Designing a nanobody against Veg protein

A glutamate stands on a helix of Veg protein, from Bacillota, a charged side chain among methionine, isoleucine, leucine and tyrosine neighbors. That helix, together with several strands and loops, forms the site for our nanobody.

Here is the target: MNQMEMIKRELEQYIGKRVILRANKGRKRFVTRFGEIKAVYPSLFVVEVENGDEMTTSSYTYSDVLTSTVAVTVIDEEIEFEDVQII

And here is the starting nanobody: QVQLVESGGGMVQPGGSLRLSCAASGFDPINSELHWVRRAPGKGPEWVSTISFNKGRISYADSVEGRFTISRDNAKNTLYLQMNSLKPEDTALYYCAKGVYSPGGIPHLYWGQGTQVTVSS

Every structure we discuss, and every gain, loss or tie, is a computational estimate rather than a measurement. Numbering runs sequentially along each chain, with no antibody scheme.

At the start, the nanobody's framework W47 lies against target I20, T32, R33 and F34, while its third binding loop, CDR3, reaches target E10, Y14 and the strand around V74. Each round alters the baseline, meaning the best design so far.

Round 1. Variant P107L, scored against the target, shows a predicted gain in affinity. Proline in this CDR3 position makes a backbone hydrogen bond with target V74. Leucine keeps it, adds another with V72 and rests against T73, while binder H108 gains hydrogen bonds to target E10 and E77. Unlike proline, leucine has a backbone NH, which probably helps it pair with the strand. We carry P107L forward.

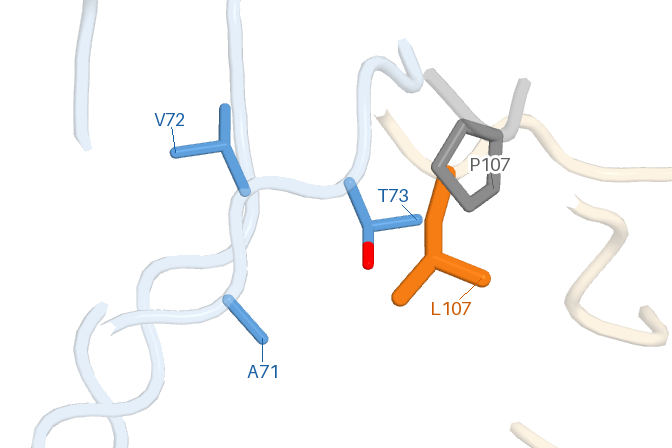
P107L beside target A71, V72 and T73, with the old side chain gray, the new one orange and target residues blue. Here and below, any dashes link polar atoms that lie close in one sampled model; the text counts only contacts that most of the models share.

Round 2. The computed verdict on R57E is improved binding. In CDR2, arginine lies against target F30 and, in the starting model, close to the like charge of target R22. Glutamate forms a salt bridge with R22 instead, so repulsion likely gives way to attraction. R57E joins the baseline.

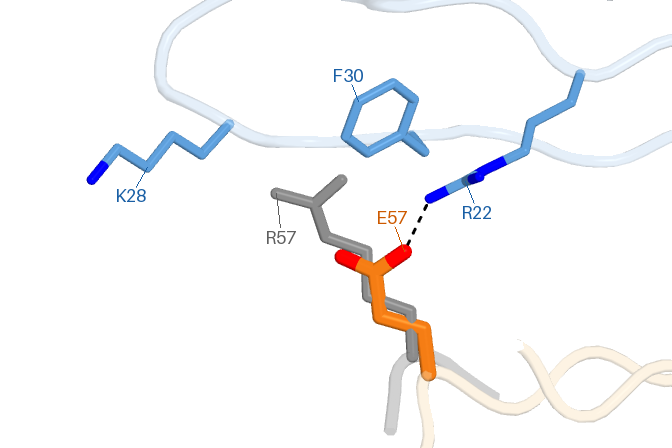
R57E with target R22, K28 and F30.

Round 3. The modelled interface after L109I and Y110T is plausibly far less stable. Isoleucine keeps leucine's contacts with target T73 and I75, but threonine loses tyrosine's contact with target F81, and binder E46 leaves target F34. Either CDR3 substitution could be responsible, and we keep neither.

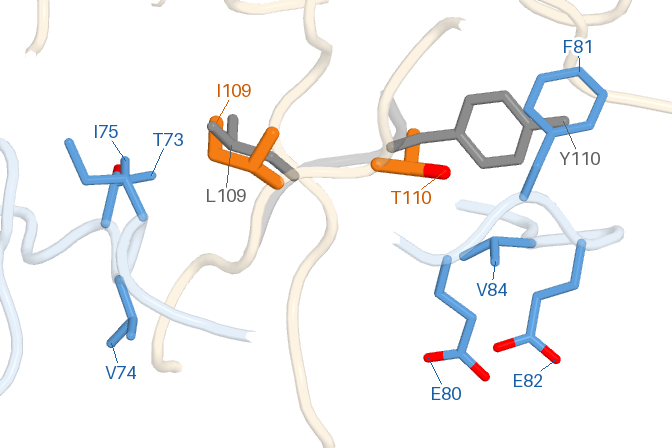
L109I and Y110T near target T73, I75 and F81.

Round 4. Variant S32Y brings essentially no change in predicted affinity. Neither serine nor tyrosine at this CDR1 position touches the target consistently, so the ring apparently has nothing to work with. Binder P103 gains a backbone hydrogen bond to target Q3, but the baseline stays.

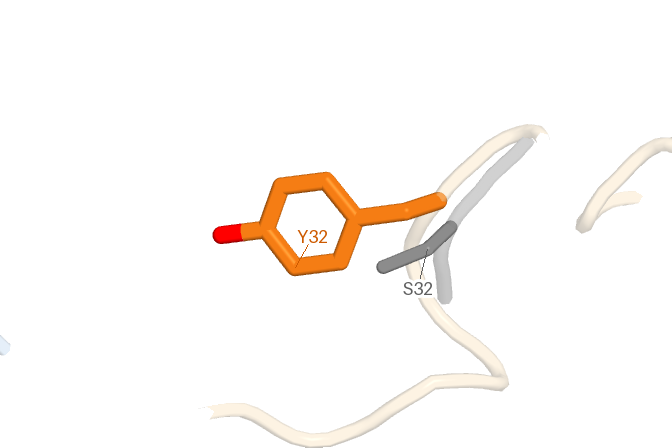
S32Y, with no target residue close enough to draw.

Round 5. The predicted verdict on L109R is greatly reduced binding. Leucine sits against target T73 and I75; with arginine, the nanobody cannot be placed reliably, so we have no new contacts to read. A long, charged side chain presumably suits this largely nonpolar patch poorly. We keep leucine.

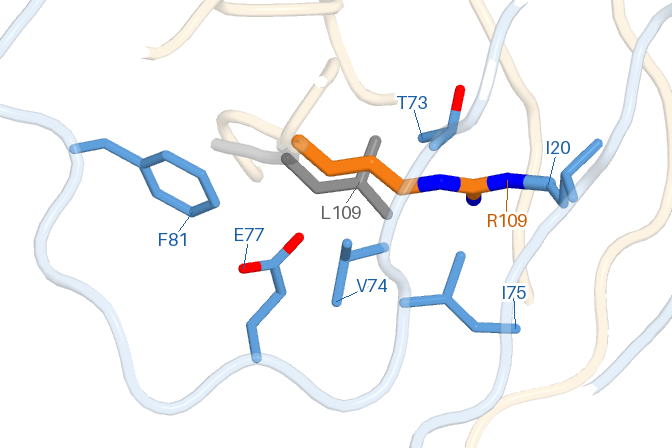
L109R near target I20, T73, I75 and E77.

Round 6. After L109F and Y110N, the interface is expected to be much less stable. Phenylalanine touches target T73 but loses I75, and asparagine loses F81. The nanobody shifts, gaining hydrogen bonds to target E10 and Y14 while giving up those to R18, along with binder H35's contact with target I20. The ring may be too bulky, though we cannot separate the two substitutions. Both are dropped.

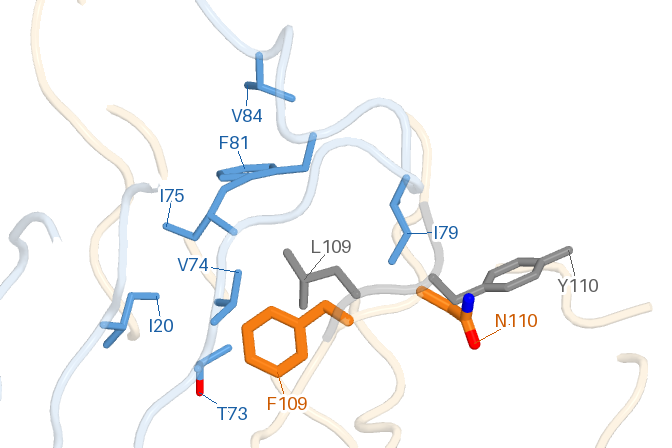
L109F and Y110N near target T73, I75 and F81.

Round 7. Variant G99A, scored against the target, has about the same computed affinity. This CDR3 position makes no lasting target contact with or without the added methyl group, and glycine stays.

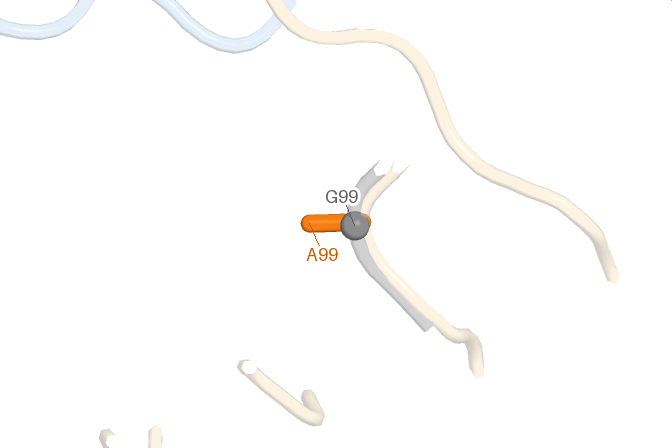
G99A, with no target residue near enough to show.

Round 8. For I106L, the predicted verdict is essentially unchanged binding. Both isomers lie against target E10 and L11 from CDR3. Leucine also reaches V72, and binder E57 picks up target F30, yet these extra contacts bring no clear benefit. The baseline keeps isoleucine.

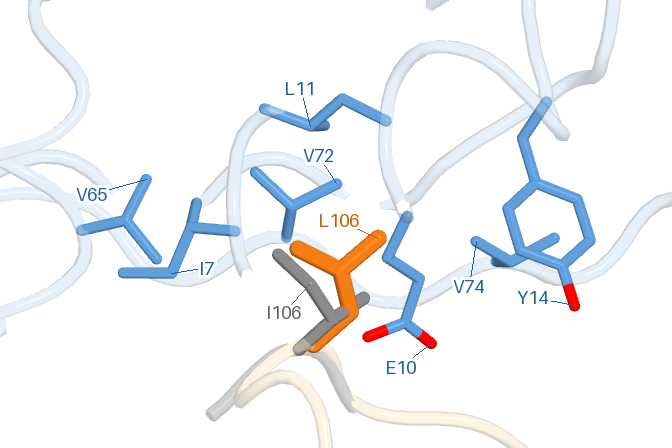
I106L among target E10, L11, Y14 and V72.

Round 9. The modelled interface after S102K is plausibly less stable. Serine in CDR3 hydrogen-bonds to target E10, whereas lysine only grazes target I79. We might expect lysine to pair with the glutamate, but no salt bridge appears, suggesting that reach and geometry matter more than charge here. Serine stays.

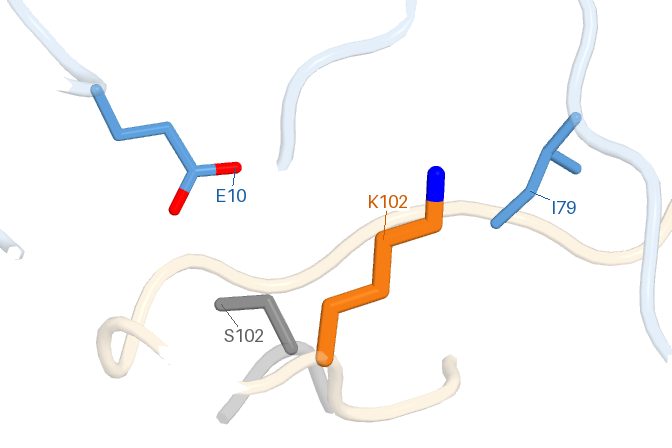
S102K with target E10 and I79.

Round 10. The variant with E57Q and S102Q shows a predicted loss in affinity. Binder Q57 trades the salt bridge with target R22 for contact with F30 and a hydrogen bond to its backbone. Binder Q102 merely brushes target E10, where serine makes a hydrogen bond. Either loss could explain the result, and the baseline stands.

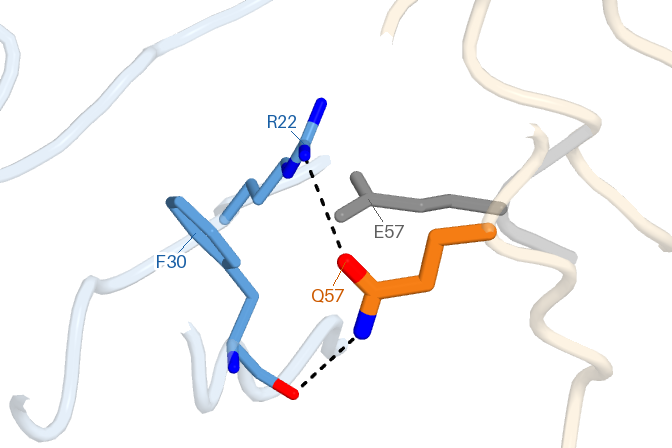
E57Q with target R22 and F30.

Round 11. The computed verdict on S52M with G104S is improved binding. In CDR2, methionine lies against target R22, which serine scarcely reaches. In CDR3, glycine only skims the target helix, while S104 nestles against M6 and I7, hydrogen-bonds to E10 and bonds to Q3 through its backbone. Binder P103 also gains a backbone bond to Q3. Both substitutions plausibly fill gaps, and we carry both forward without dividing the credit.

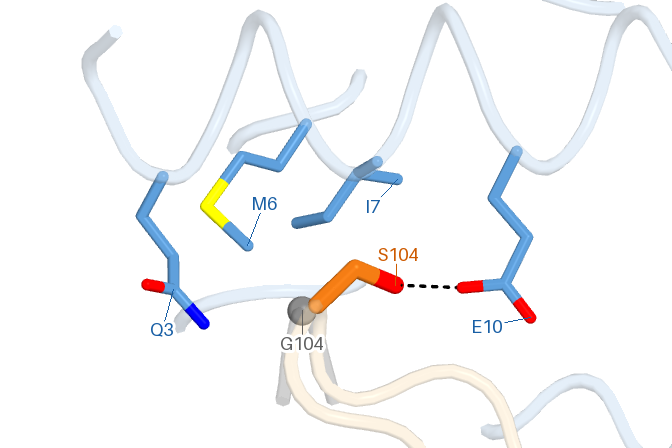
G104S beside target Q3, M6, I7 and E10.

Round 12. After L107V, the modelled interface is plausibly as stable as before. Valine preserves the backbone bonds with target V72 and V74 and the contact with T73, although binder H108 slips off V74. That fits the idea that backbone pairing matters more here than the exact side chain. We keep leucine.

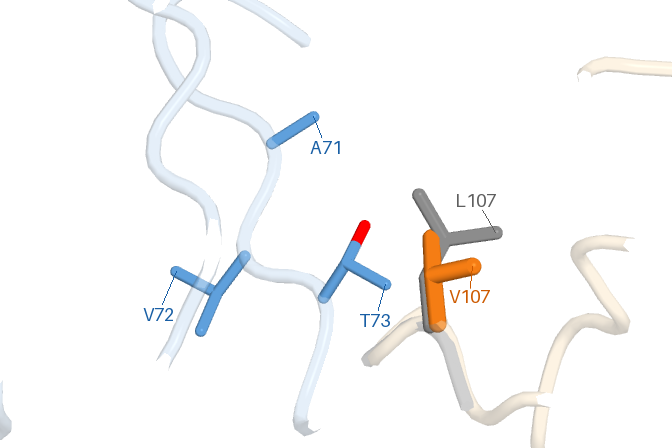
L107V alongside target A71, V72 and T73.

Round 13. The variant with M52Q and Y110S shows no real change in predicted affinity. Glutamine hardly reaches target R22, and serine loses target F81. Both contacts therefore look dispensable, which turns our suspicion toward position 109 in rounds 3 and 6, without proving the case. The baseline is unchanged.

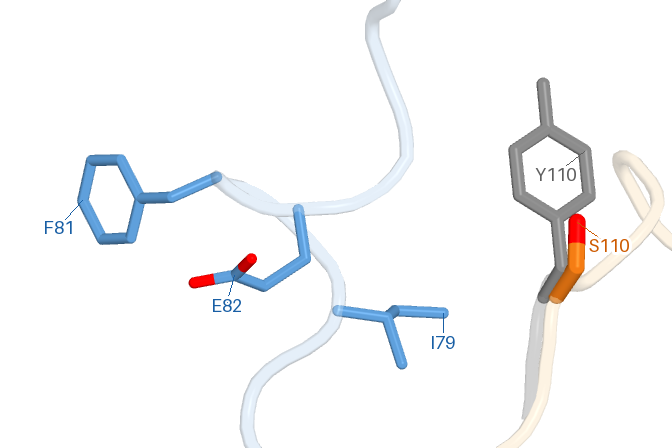
Y110S near target I79, F81 and E82.

Round 14. The verdict on M52E is predicted binding much as before. Glutamate lies against target R22 as methionine does, and adds a salt bridge. The contacts do not explain why this earns nothing, though binder E57 may already satisfy that charge. Methionine stays.

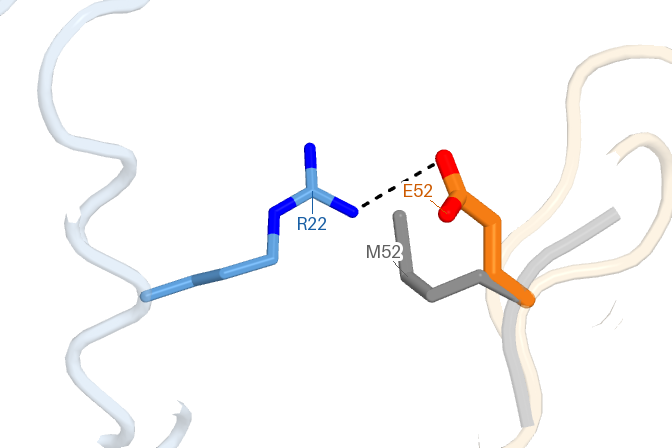
M52E beside target R22.

Round 15. The interface after L109T is expected to be less stable. Threonine hydrogen-bonds to the backbone of target V74 and, through its own backbone, to E77, but gives up leucine's packing against T73 and I75. New contacts elsewhere do not rescue it, so this patch seems to prefer nonpolar cover. We retain leucine.

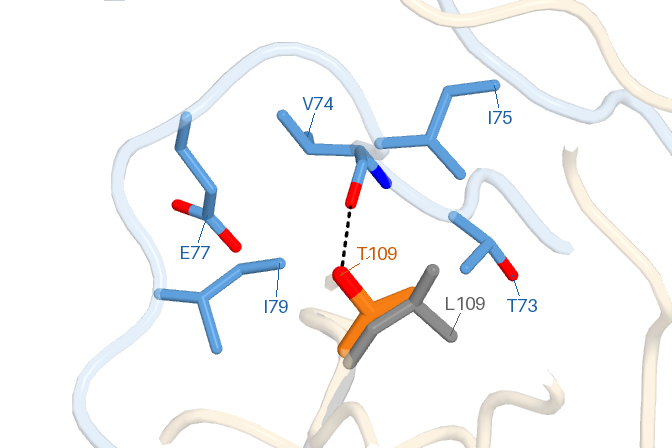
L109T with target T73, V74, I75 and E77.

Round 16. Variant P29I leaves the computed affinity about where it is. Neither residue holds a target contact from this part of CDR1. Binder Y110 loses target F81, again at no evident cost, and proline stays.

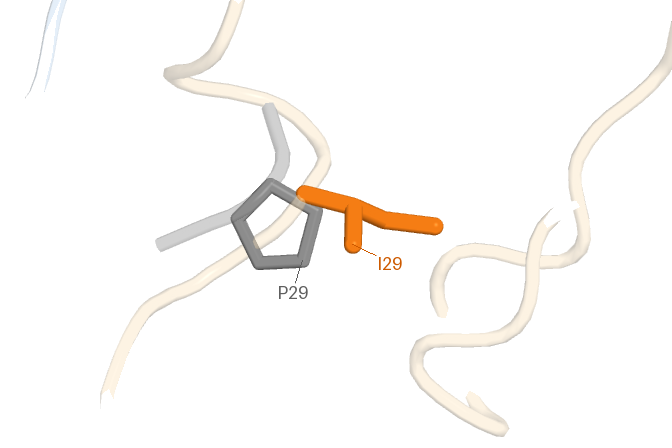
P29I, with no target residue within drawing range.

Round 17. The predicted verdict on H35M with H108K is sharply reduced binding. Methionine in CDR1 still touches target I20. In CDR3, histidine hydrogen-bonds to target E10 and E77 and lies against Y14 and V74. Lysine makes a salt bridge with E10 and engages Y14 and I79, but loses E77 and V74. Binder W47 also loses target R33, and binder S59 its hydrogen bond to target T32. We cannot blame one substitution alone, and both are dropped.

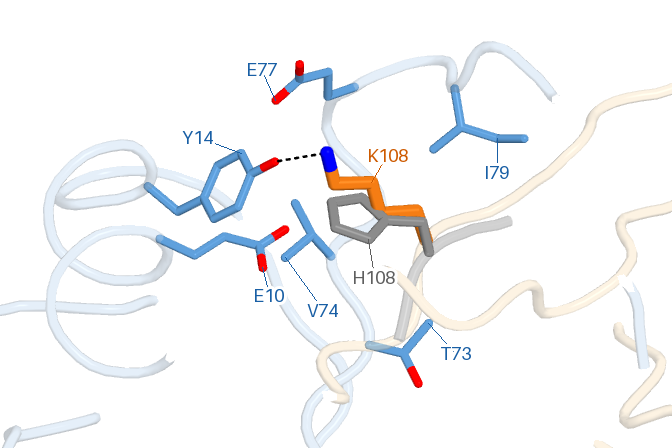
H108K among target E10, Y14, V74, E77 and I79.

Round 18. The modelled interface after I106N is plausibly far less stable. Asparagine still touches target E10 and L11, and even adds a hydrogen bond to E10. The likely cost is burying a polar amide beside L11, where it sheds water for too little return. Isoleucine stays.

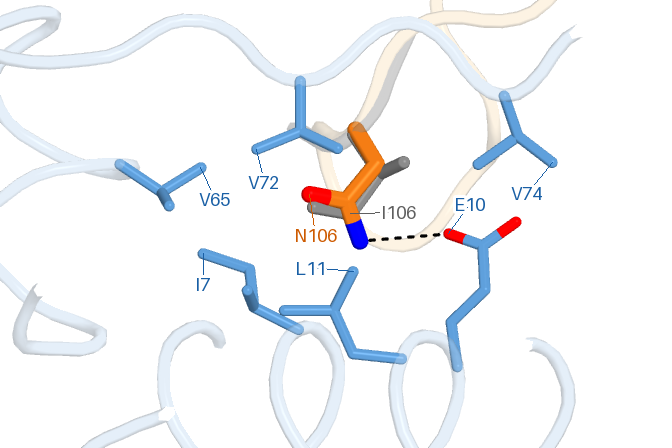
I106N among target I7, E10, L11 and V72.

Round 19. Variant I106Y, scored against the target, shows a large predicted loss in affinity. Tyrosine hydrogen-bonds to target E10 but exchanges L11 for Y14. Around it, binder S102 and S104 lose their respective bonds to target E10 and Q3, and binder H108 leaves target V74. The ring probably crowds the loop, and we keep isoleucine.

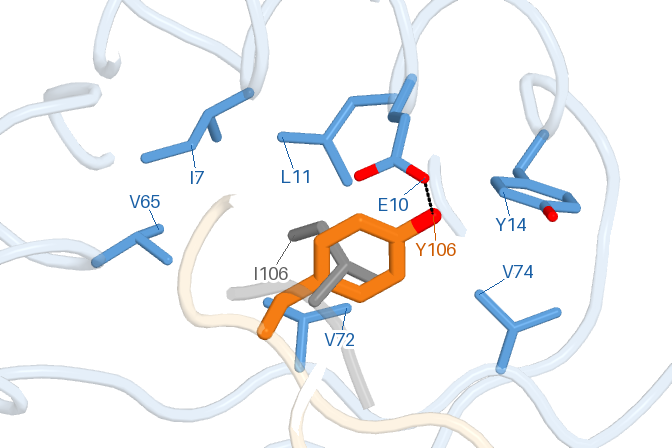
I106Y among target E10, L11, Y14 and V74.

Our best design is therefore the baseline from round 11, carrying S52M, R57E, G104S and P107L. It is predicted to bind far better than the start, and its interface is modelled with confidence.

Here is its sequence: QVQLVESGGGMVQPGGSLRLSCAASGFDPINSELHWVRRAPGKGPEWVSTIMFNKGEISYADSVEGRFTISRDNAKNTLYLQMNSLKPEDTALYYCAKGVYSPSGILHLYWGQGTQVTVSS

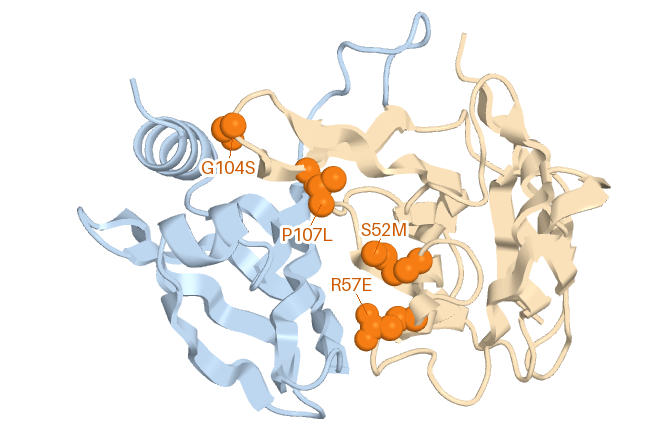
The whole final complex, with the target pale blue, the binder pale orange and side chains that differ from the start as orange spheres.

So what does this target want? The predictions favor a CDR3 that joins the helix to the strand. That means isoleucine or leucine at binder 106 against target L11, leucine or valine at 107 with its backbone paired to target V72 and V74, and leucine at 109 over target T73 and I75. Around target E10, the favored design places small serines at 102 and 104 and histidine at 108, though the last two are only varied alongside other substitutions.

Across the site, the predictions favor glutamate at binder 57 facing target R22, while position 52 looks tolerant, and 110 may be too. Framework P45, W47 and W111 supply further contacts, but remain untested. The predictions argue against arginine at 57, proline at 107, long side chains at 102, and polar or bulky replacements at 106 and 109, even when these offer a new hydrogen bond.